User: An isoleucine on a helix lies amid the site where this nanobody meets its target, a DUF5133 domain-containing protein from Streptomyces.

Target: MLVPDPKVVRKLLTRYASLRIAQAESETSTTARELEDVSYTLCVMMGTTSIHDAIAKADALLMGERPTDPDGESGLSLAV

Starting nanobody: QVQLVESGGGVVQPGRSLRLSCAASGFFFVPLLLGWYRQAPGKQRELVASIWSGLDSTNYADSVKGRFTISRDNSKNTMYLQMNSLKPEDTAVYYCATFAIDLRIREYKAHWGQGTQVTVSS

Computed backbone of the complex, before any changes:
């Protein structure tokens, strides 16, 4: 019944990845708090207990939504 | 390890264009998200544009929509930012960054480039 909205999932995953990118340059208390919050939200939304599983599940959901790509089927998905 | 190298920055007059390049090198690297960020003096670093590797879905900051275009060429392992109609407020150090899985250790990692200066002044 409750399938996560792909647009919301994309925004959250993008924000998570962006925060990880920001943290790799310079870790701040603000970045750490935001990352923790987004990680929790992703885990709840994807129904997982770990962020690694949440990322994998979110990526799979977004890949399954994709229409036929005229440039080919390059979407390599690794289920880890 | 993975290295990202930006190029294409410079000094230009308002209304002109620049194209930034970000060349990636490294083994067993599969990007999930690639992005351009910028940091103006005295301001926080902000996302400018991002692209999903597997979907080619793009996202832009409101301040650059319609002027900037992110793209990539997987055969060259390179990401681009086409910057048109440049304004003085676009002056910043521009960084490319990625969030990717390293297949050898099956872990997601973030990587930053060194940055390239873009200055828009009359």
């Amino acid at each position: 019944m409750l399938v996560p909205d792909p647009k919301v999932v994309r925004k959250l995953l993008t924000r998570y990845a962006s925060l990880r990118i920001a943290q790799a340059e310079s870790e701040t208390s603000t970045t750490a708090r935001e990352l923790e919050d987004v990680s929790y939200t992703l885990c709840v939304m994807m129904g997982t207990t770990s962020i690694h599983d949440a990322i994998a599940k979110a990526d799979a959901l977004l890949m399954g939504e994709r229409p036929t790509d005229p440039d080919g089927e390059s979407g390599l998905s690794l289920a880890v | 390890q993975v290295q990202l190298v930006e190029s294409g920055g410079g000094v230009v007059q308002p209304g002109r264009s620049l194209r930034l390049s970000c060349a990636a090198s490294g083994f067993f690297f599969v990007p999930l998200l690639l992005g351009w960020y910028r940091q103006a003096p005295g301001k926080q670093r902000e996302l400018v544009a991002s692209i999903w590797s597997g979907l080619d879905s793009t996202n832009y900051a409101d301040s650059v929509k319609g002027r900037f275009t992110i793209s990539r060429d997987n055969s060259k392992n390179t990401m681009y930012l086409q910057m048109n109609s440049l304004k003085p407020e676009d002056t910043a150090v521009y960084y490319c960054a990625t969030f990717a899985i390293d297949l050898r250790i099956r872990e997601y990692k973030a990587h930053w480039g060194q940055g390239t200066q873009v200055t828009v002044s009359s």

How do they fit together?

Advisor: That is target I21, surrounded by binder Y37, A97, F99, A110 and W112. Numbering is sequential along each chain, with no antibody scheme. All structures and outcomes here are computed, and would need experiments to confirm them.

User: What do the binder substitutions L33→I/S57→T/F99→M do?

Advisor: L33 touches target A17, S57 grazes target R10, and F99 in CDR3 nestles among target Y16, A17, R20, I21 and I55. The variant scores below the start and has no reliable placement. Losing the ring may matter, but the substitutions are not separated.

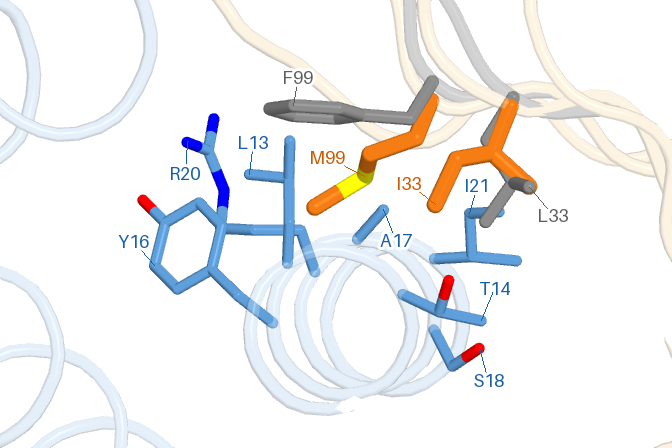
F99→M/L33→I overlaid on the earlier pose, with old side chains gray, new ones orange, and target residues, including A17 and I21, blue. Each close-up shows one of several predicted models, with close polar atoms joined by dashes; a bond that most other predictions lack is treated as absent in the text.

User: What about L32→Q/W52→Y?

Advisor: L32 in CDR1 rests against target D59, and W52 in CDR2 against target L13 and L62. The modelled interaction gets much stronger, making this the parent sequence for further variants. Both new residues hydrogen-bond to target D59, Y52 touches target L13 and T14, and binder L33 reaches target S18. The carboxylate plausibly favors having a donor nearby.

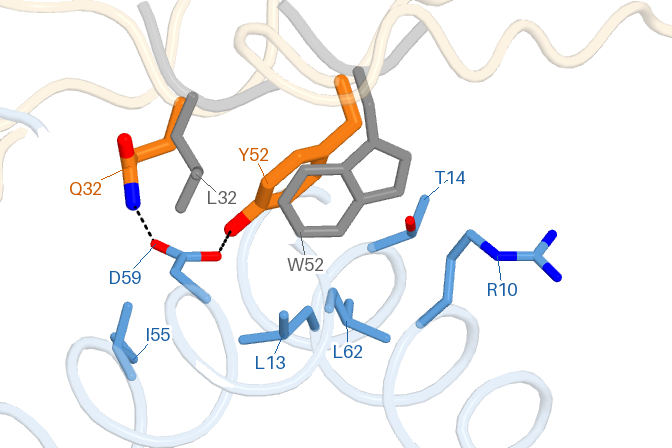
W52→Y/L32→Q beside target L13, T14 and D59.

User: And F99→I/A110→Y?

Advisor: F99 occupies the patch around target I21, which A110 also touches. The pair is predicted to be very harmful, leaving no dependable pose. Isoleucine may underfill the patch, or tyrosine may crowd it.

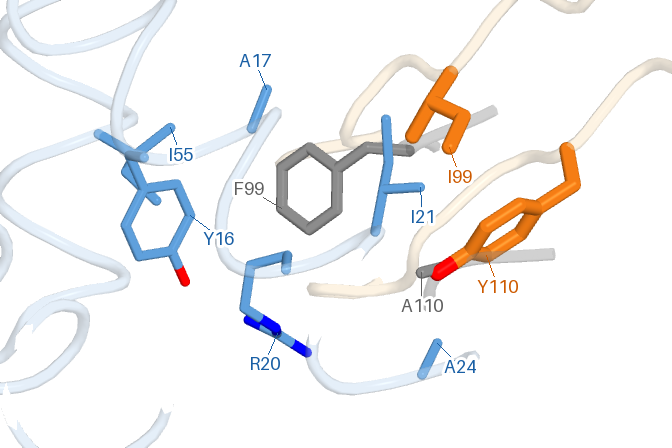
F99→I/A110→Y near target R20, I21 and A24.

User: How does A97→V/F99→L fare?

Advisor: Both original residues lean on target I21. This scores far below the parent sequence, with uncertain docking. Leucine is hydrophobic but may not replace a flat ring, and valine adds bulk nearby.

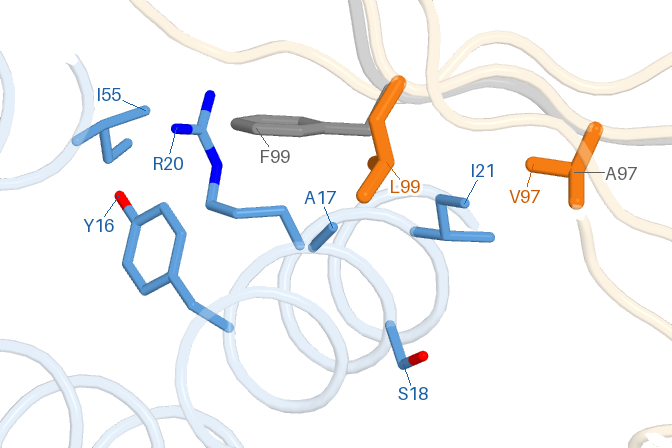
F99→L/A97→V overlaid on the earlier pose, by target A17 and I21.

User: What happens with Y52→N/K109→W?

Advisor: Y52 touches target L13 and T14 and bonds to D59, while K109 skims target R20. The modelled interaction gets much weaker, and no trustworthy pose emerges. Asparagine may be too short to do tyrosine's jobs, though the tryptophan could also contribute.

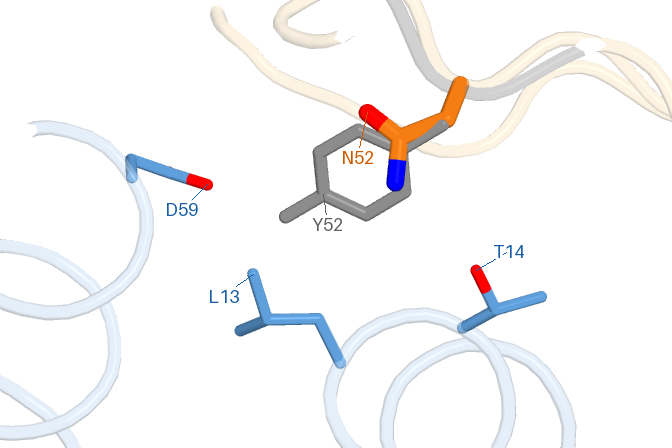
Y52→N overlaid on the earlier pose, by target L13, T14 and D59.

User: And S53→V alone?

Advisor: S53 in CDR2 has no consistent target contact. The substitution is predicted to be harmless, with no real gain, and is not kept. Valine finds no steady partner either, which probably explains the tolerance.

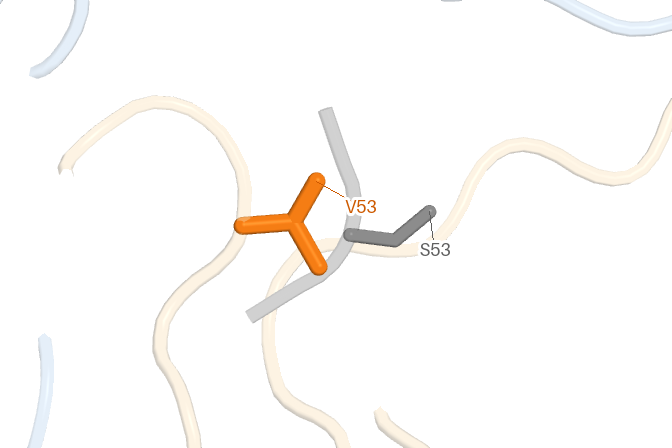
S53→V, with no target residue close enough to draw.

User: What about Q32→L/L55→E/I101→Y?

Advisor: Q32 bonds to target D59, L55 touches target L62, and I101 brushes target H52. The combination is predicted to be helpful and becomes the parent sequence. E55 forms a salt bridge with target R10, L32 meets target L13 and D59, and Y101 stays peripheral. Binder L33 also gains target T14, and Y52 gains target L62. The charge pair is a plausible contributor, though not isolated.

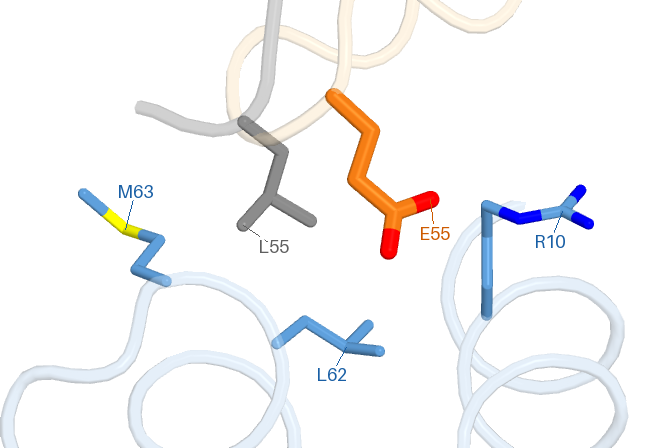
L55→E among target R10, L62 and M63.

User: How about Y52→Q/F99→P/Y108→I?

Advisor: Y52 bonds to target D59 and F99 covers target I21. Y108 lies against target H52 and I55, with its backbone bonded to target R20. The variant scores far below the parent sequence and cannot be placed reliably. Stripping these rings probably removes too much packing, and proline may distort CDR3.

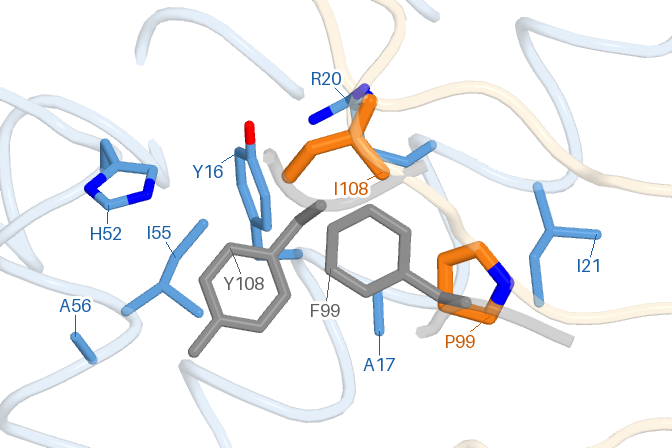
F99→P/Y108→I overlaid on the earlier pose, by target R20, H52 and I55.

User: And S57→P/F99→Y?

Advisor: S57 grazes target R10, while F99 spans target Y16, A17, R20, I21 and I55. The modelled interaction gets much weaker. P57 contacts target R10, and Y99 hydrogen-bonds to target R20 but leaves I55. Binder Y108 loses its R20 bond, and Y52 its contact with target T14. The hydroxyl may disrupt the fit, or proline may strain CDR2.

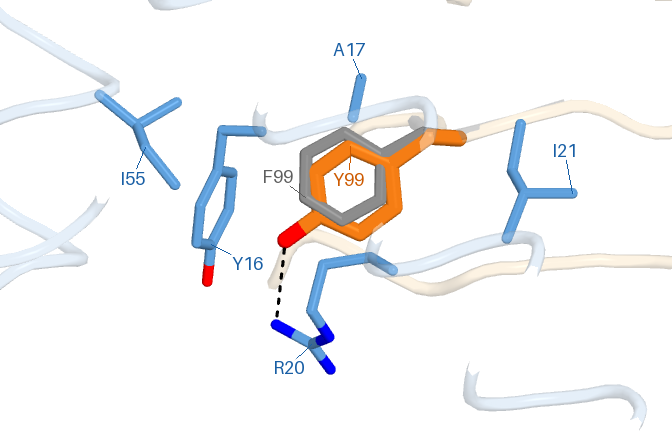
F99→Y beside target Y16, R20 and I55.

User: What does A97→W do?

Advisor: A97 sits against target I21. This substitution alone is predicted to be very harmful. No credible pose remains, suggesting there is no room for an indole.

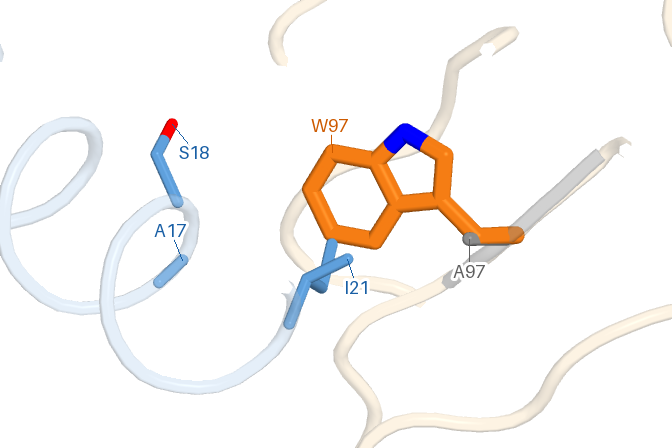
A97→W overlaid on the earlier pose, by target A17, S18 and I21.

User: And A110→G?

Advisor: A110 also rests on target I21. The variant scores far below the parent sequence. Glycine only skims target R20, I21 and A24, and binder Y52 loses target T14. Alanine's methyl probably supplies packing and steadies the backbone.

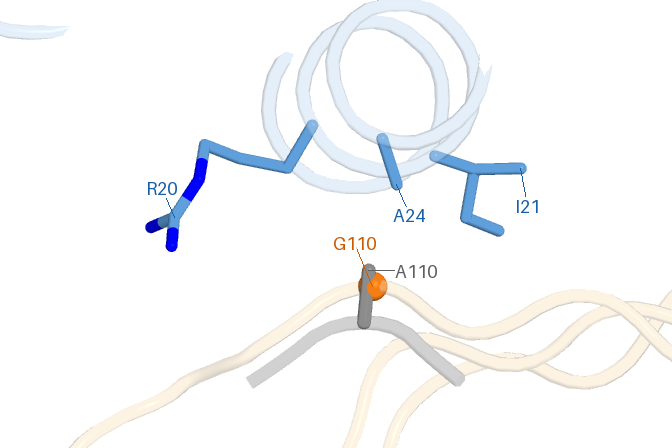
A110→G near target R20, I21 and A24.

User: How does L32→F/Y52→K compare?

Advisor: L32 touches target L13 and D59, while Y52 bonds to D59 amid target R10, L13, T14 and L62. The modelled interaction gets much weaker. The binder shifts, with F32 on target L13, T14 and A17, and K52 keeping only R10 and T14. Binder Y108 now bonds to D59 but leaves target H52. Lysine apparently cannot replace the ring, or phenylalanine displaces the loops.

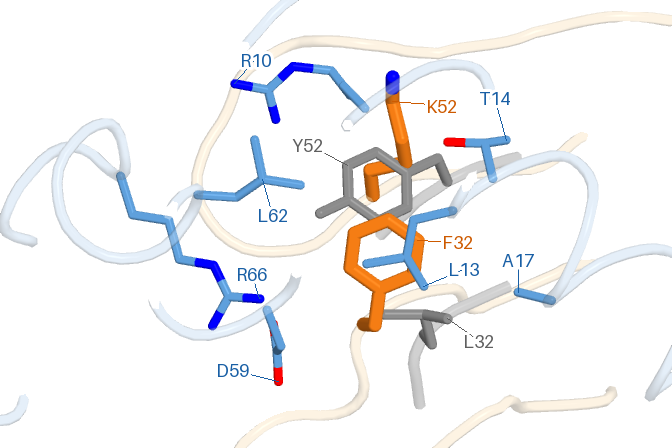
L32→F/Y52→K among target R10, L13, T14 and D59.

User: What about L32→I/F99→N?

Advisor: L32 adjoins target L13 and D59, and F99 fills the patch at target I21. The pair is predicted to be harmful. The binder docks differently: I32 meets target H52, I55 and A56, while N99 touches target M63 and bonds to the D59 backbone. A small amide may be unable to anchor the original arrangement.

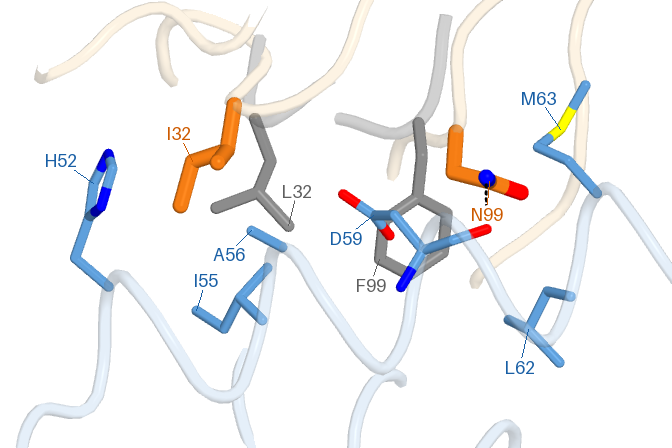
F99→N/L32→I near target I55, D59 and M63, with the old binder overlaid on the new pose.

User: And E55→W?

Advisor: E55 holds the salt bridge to target R10. The modelled interaction gets stronger, and this becomes the parent sequence. In a shifted pose, W55 lies against target P6, R10, L62 and R66 and hydrogen-bonds to the L62 backbone. Broader contact seems to outweigh the lost charge pair.

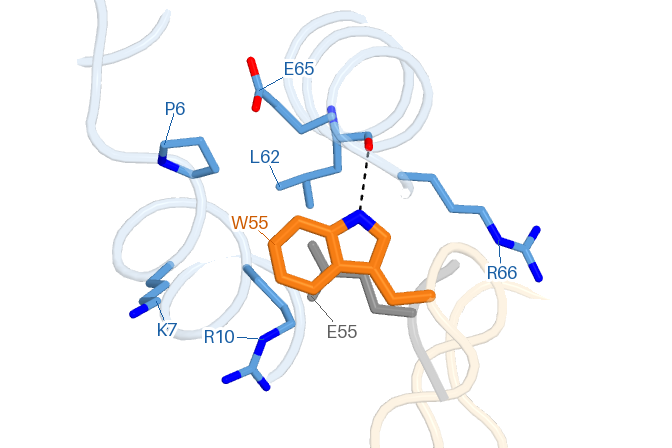
E55→W among target P6, R10, L62 and R66.

User: What happens with G54→E/F99→E?

Advisor: The G54 backbone bonds to target R66, and F99 covers the largely nonpolar patch at target I21. This scores far below the parent sequence, without a reliable pose. Burying a carboxylate is probably costly, and replacing glycine may add strain.

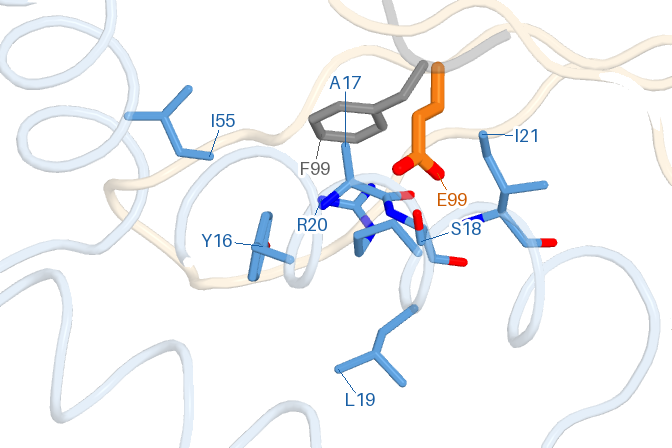
F99→E overlaid on the earlier pose, by target Y16, R20 and I21.

User: And Y52→F/G54→N?

Advisor: Y52 bonds to target D59, and G54 to target R66. The variant is predicted to be harmful. Both bonds disappear, leaving F52 on target L13 and T14 and N54 on target M63. Binder L33 and W55 also lose contacts. The tyrosine hydroxyl likely matters, but glycine may too.

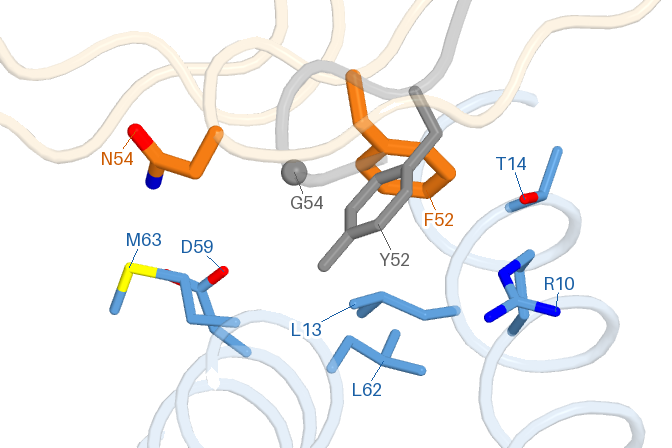
Y52→F/G54→N beside target L13, D59 and M63.

User: How about S53→V/W55→D?

Advisor: S53 now grazes target R66, and W55 spreads over target P6, R10, L62 and R66. The variant scores above the parent sequence and replaces it. D55 forms a salt bridge with target R10, which binder Y52 stops touching, and V53 has no steady partner. Valine's earlier neutrality points toward aspartate, although the contacts do not explain why it would outdo tryptophan when glutamate does not.

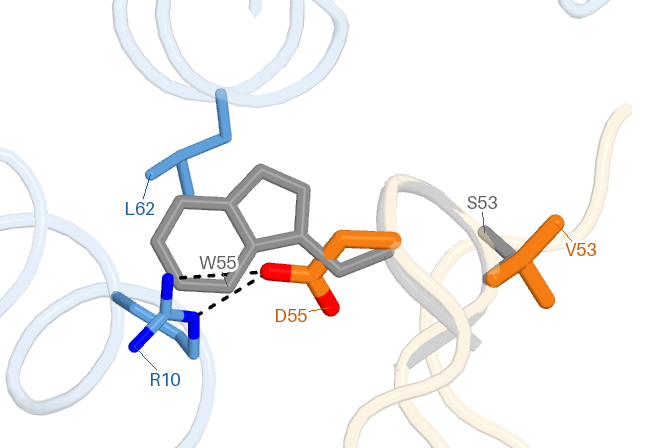
W55→D/S53→V near target R10 and L62, with the old binder overlaid on the new pose.

User: What does F28→H do?

Advisor: F28 in CDR1 makes no lasting target contact. The variant scores about level with the parent sequence and is not kept. Histidine is likewise unengaged, so the position probably lies outside the interface.

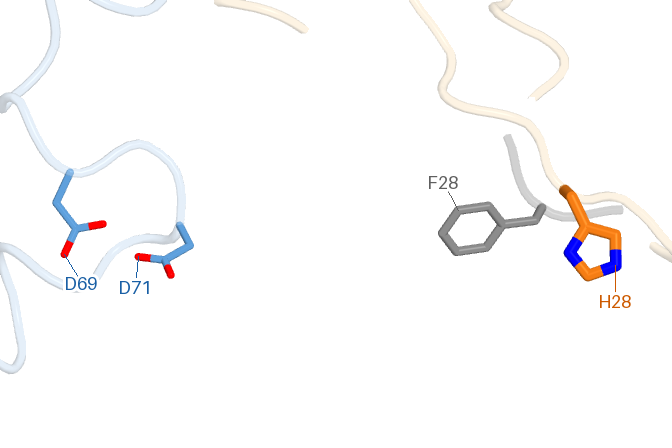
F28→H with target D69 and D71.

User: And T98→W/Y101→R?

Advisor: T98 brushes target I21, and Y101 now rests on target H52. The modelled interaction gets weaker. W98 and R101 only graze those respective partners, so lost ring packing or added bulk in CDR3 could be responsible.

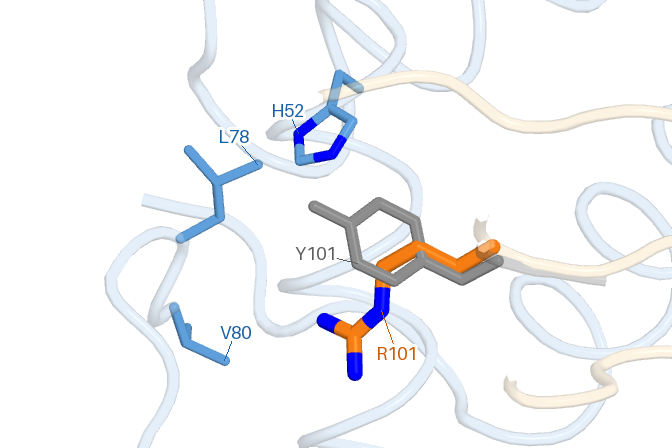
Y101→R near target H52, L78 and V80.

User: Which design ranks highest overall?

Advisor: The one carrying W52→Y/S53→V/L55→D/I101→Y, with position 32 back to leucine. Its predicted interaction is much stronger than the start's.

Its sequence: QVQLVESGGGVVQPGRSLRLSCAASGFFFVPLLLGWYRQAPGKQRELVASIYVGDDSTNYADSVKGRFTISRDNSKNTMYLQMNSLKPEDTAVYYCATFAYDLRIREYKAHWGQGTQVTVSS

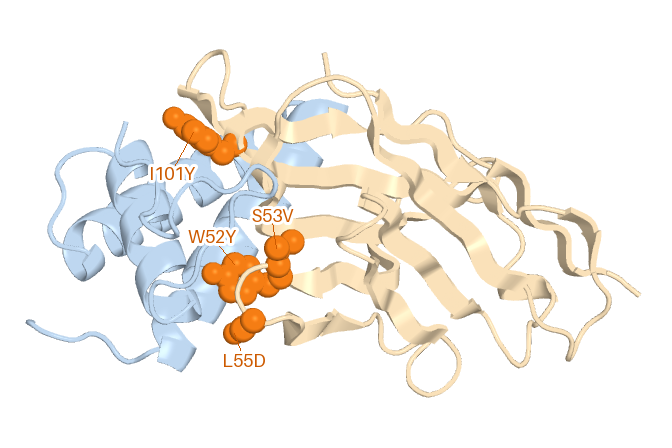
The final complex, with the target pale blue, the binder pale orange, and side chains differing from the start as orange spheres.

User: What does this target want from a binder?

Advisor: The predictions favor a close hydrophobic fit around target I21, with phenylalanine at binder 99 and alanines at 97 and 110. Every variant replacing F99 scores lower, though each carries other substitutions too. Binder Y37 and W112 complete that patch and R45 pairs with target E25, but none of these is varied.

In CDR2, they favor tyrosine at 52, combining packing with a hydrogen bond to target D59, and glycine at 54, whose backbone bonds to target R66. Binder 55 does well reaching target R10, with aspartate in the best design and tryptophan also workable. Binder L32 and L33 cover the helix around target L13 and A17, while Y101 and Y108 rest on target H52. Binder positions 28 and 53 tolerate the substitutions tried.

They disfavor great bulk at binder 97, glycine at 110, and combinations that give up F99 or Y52.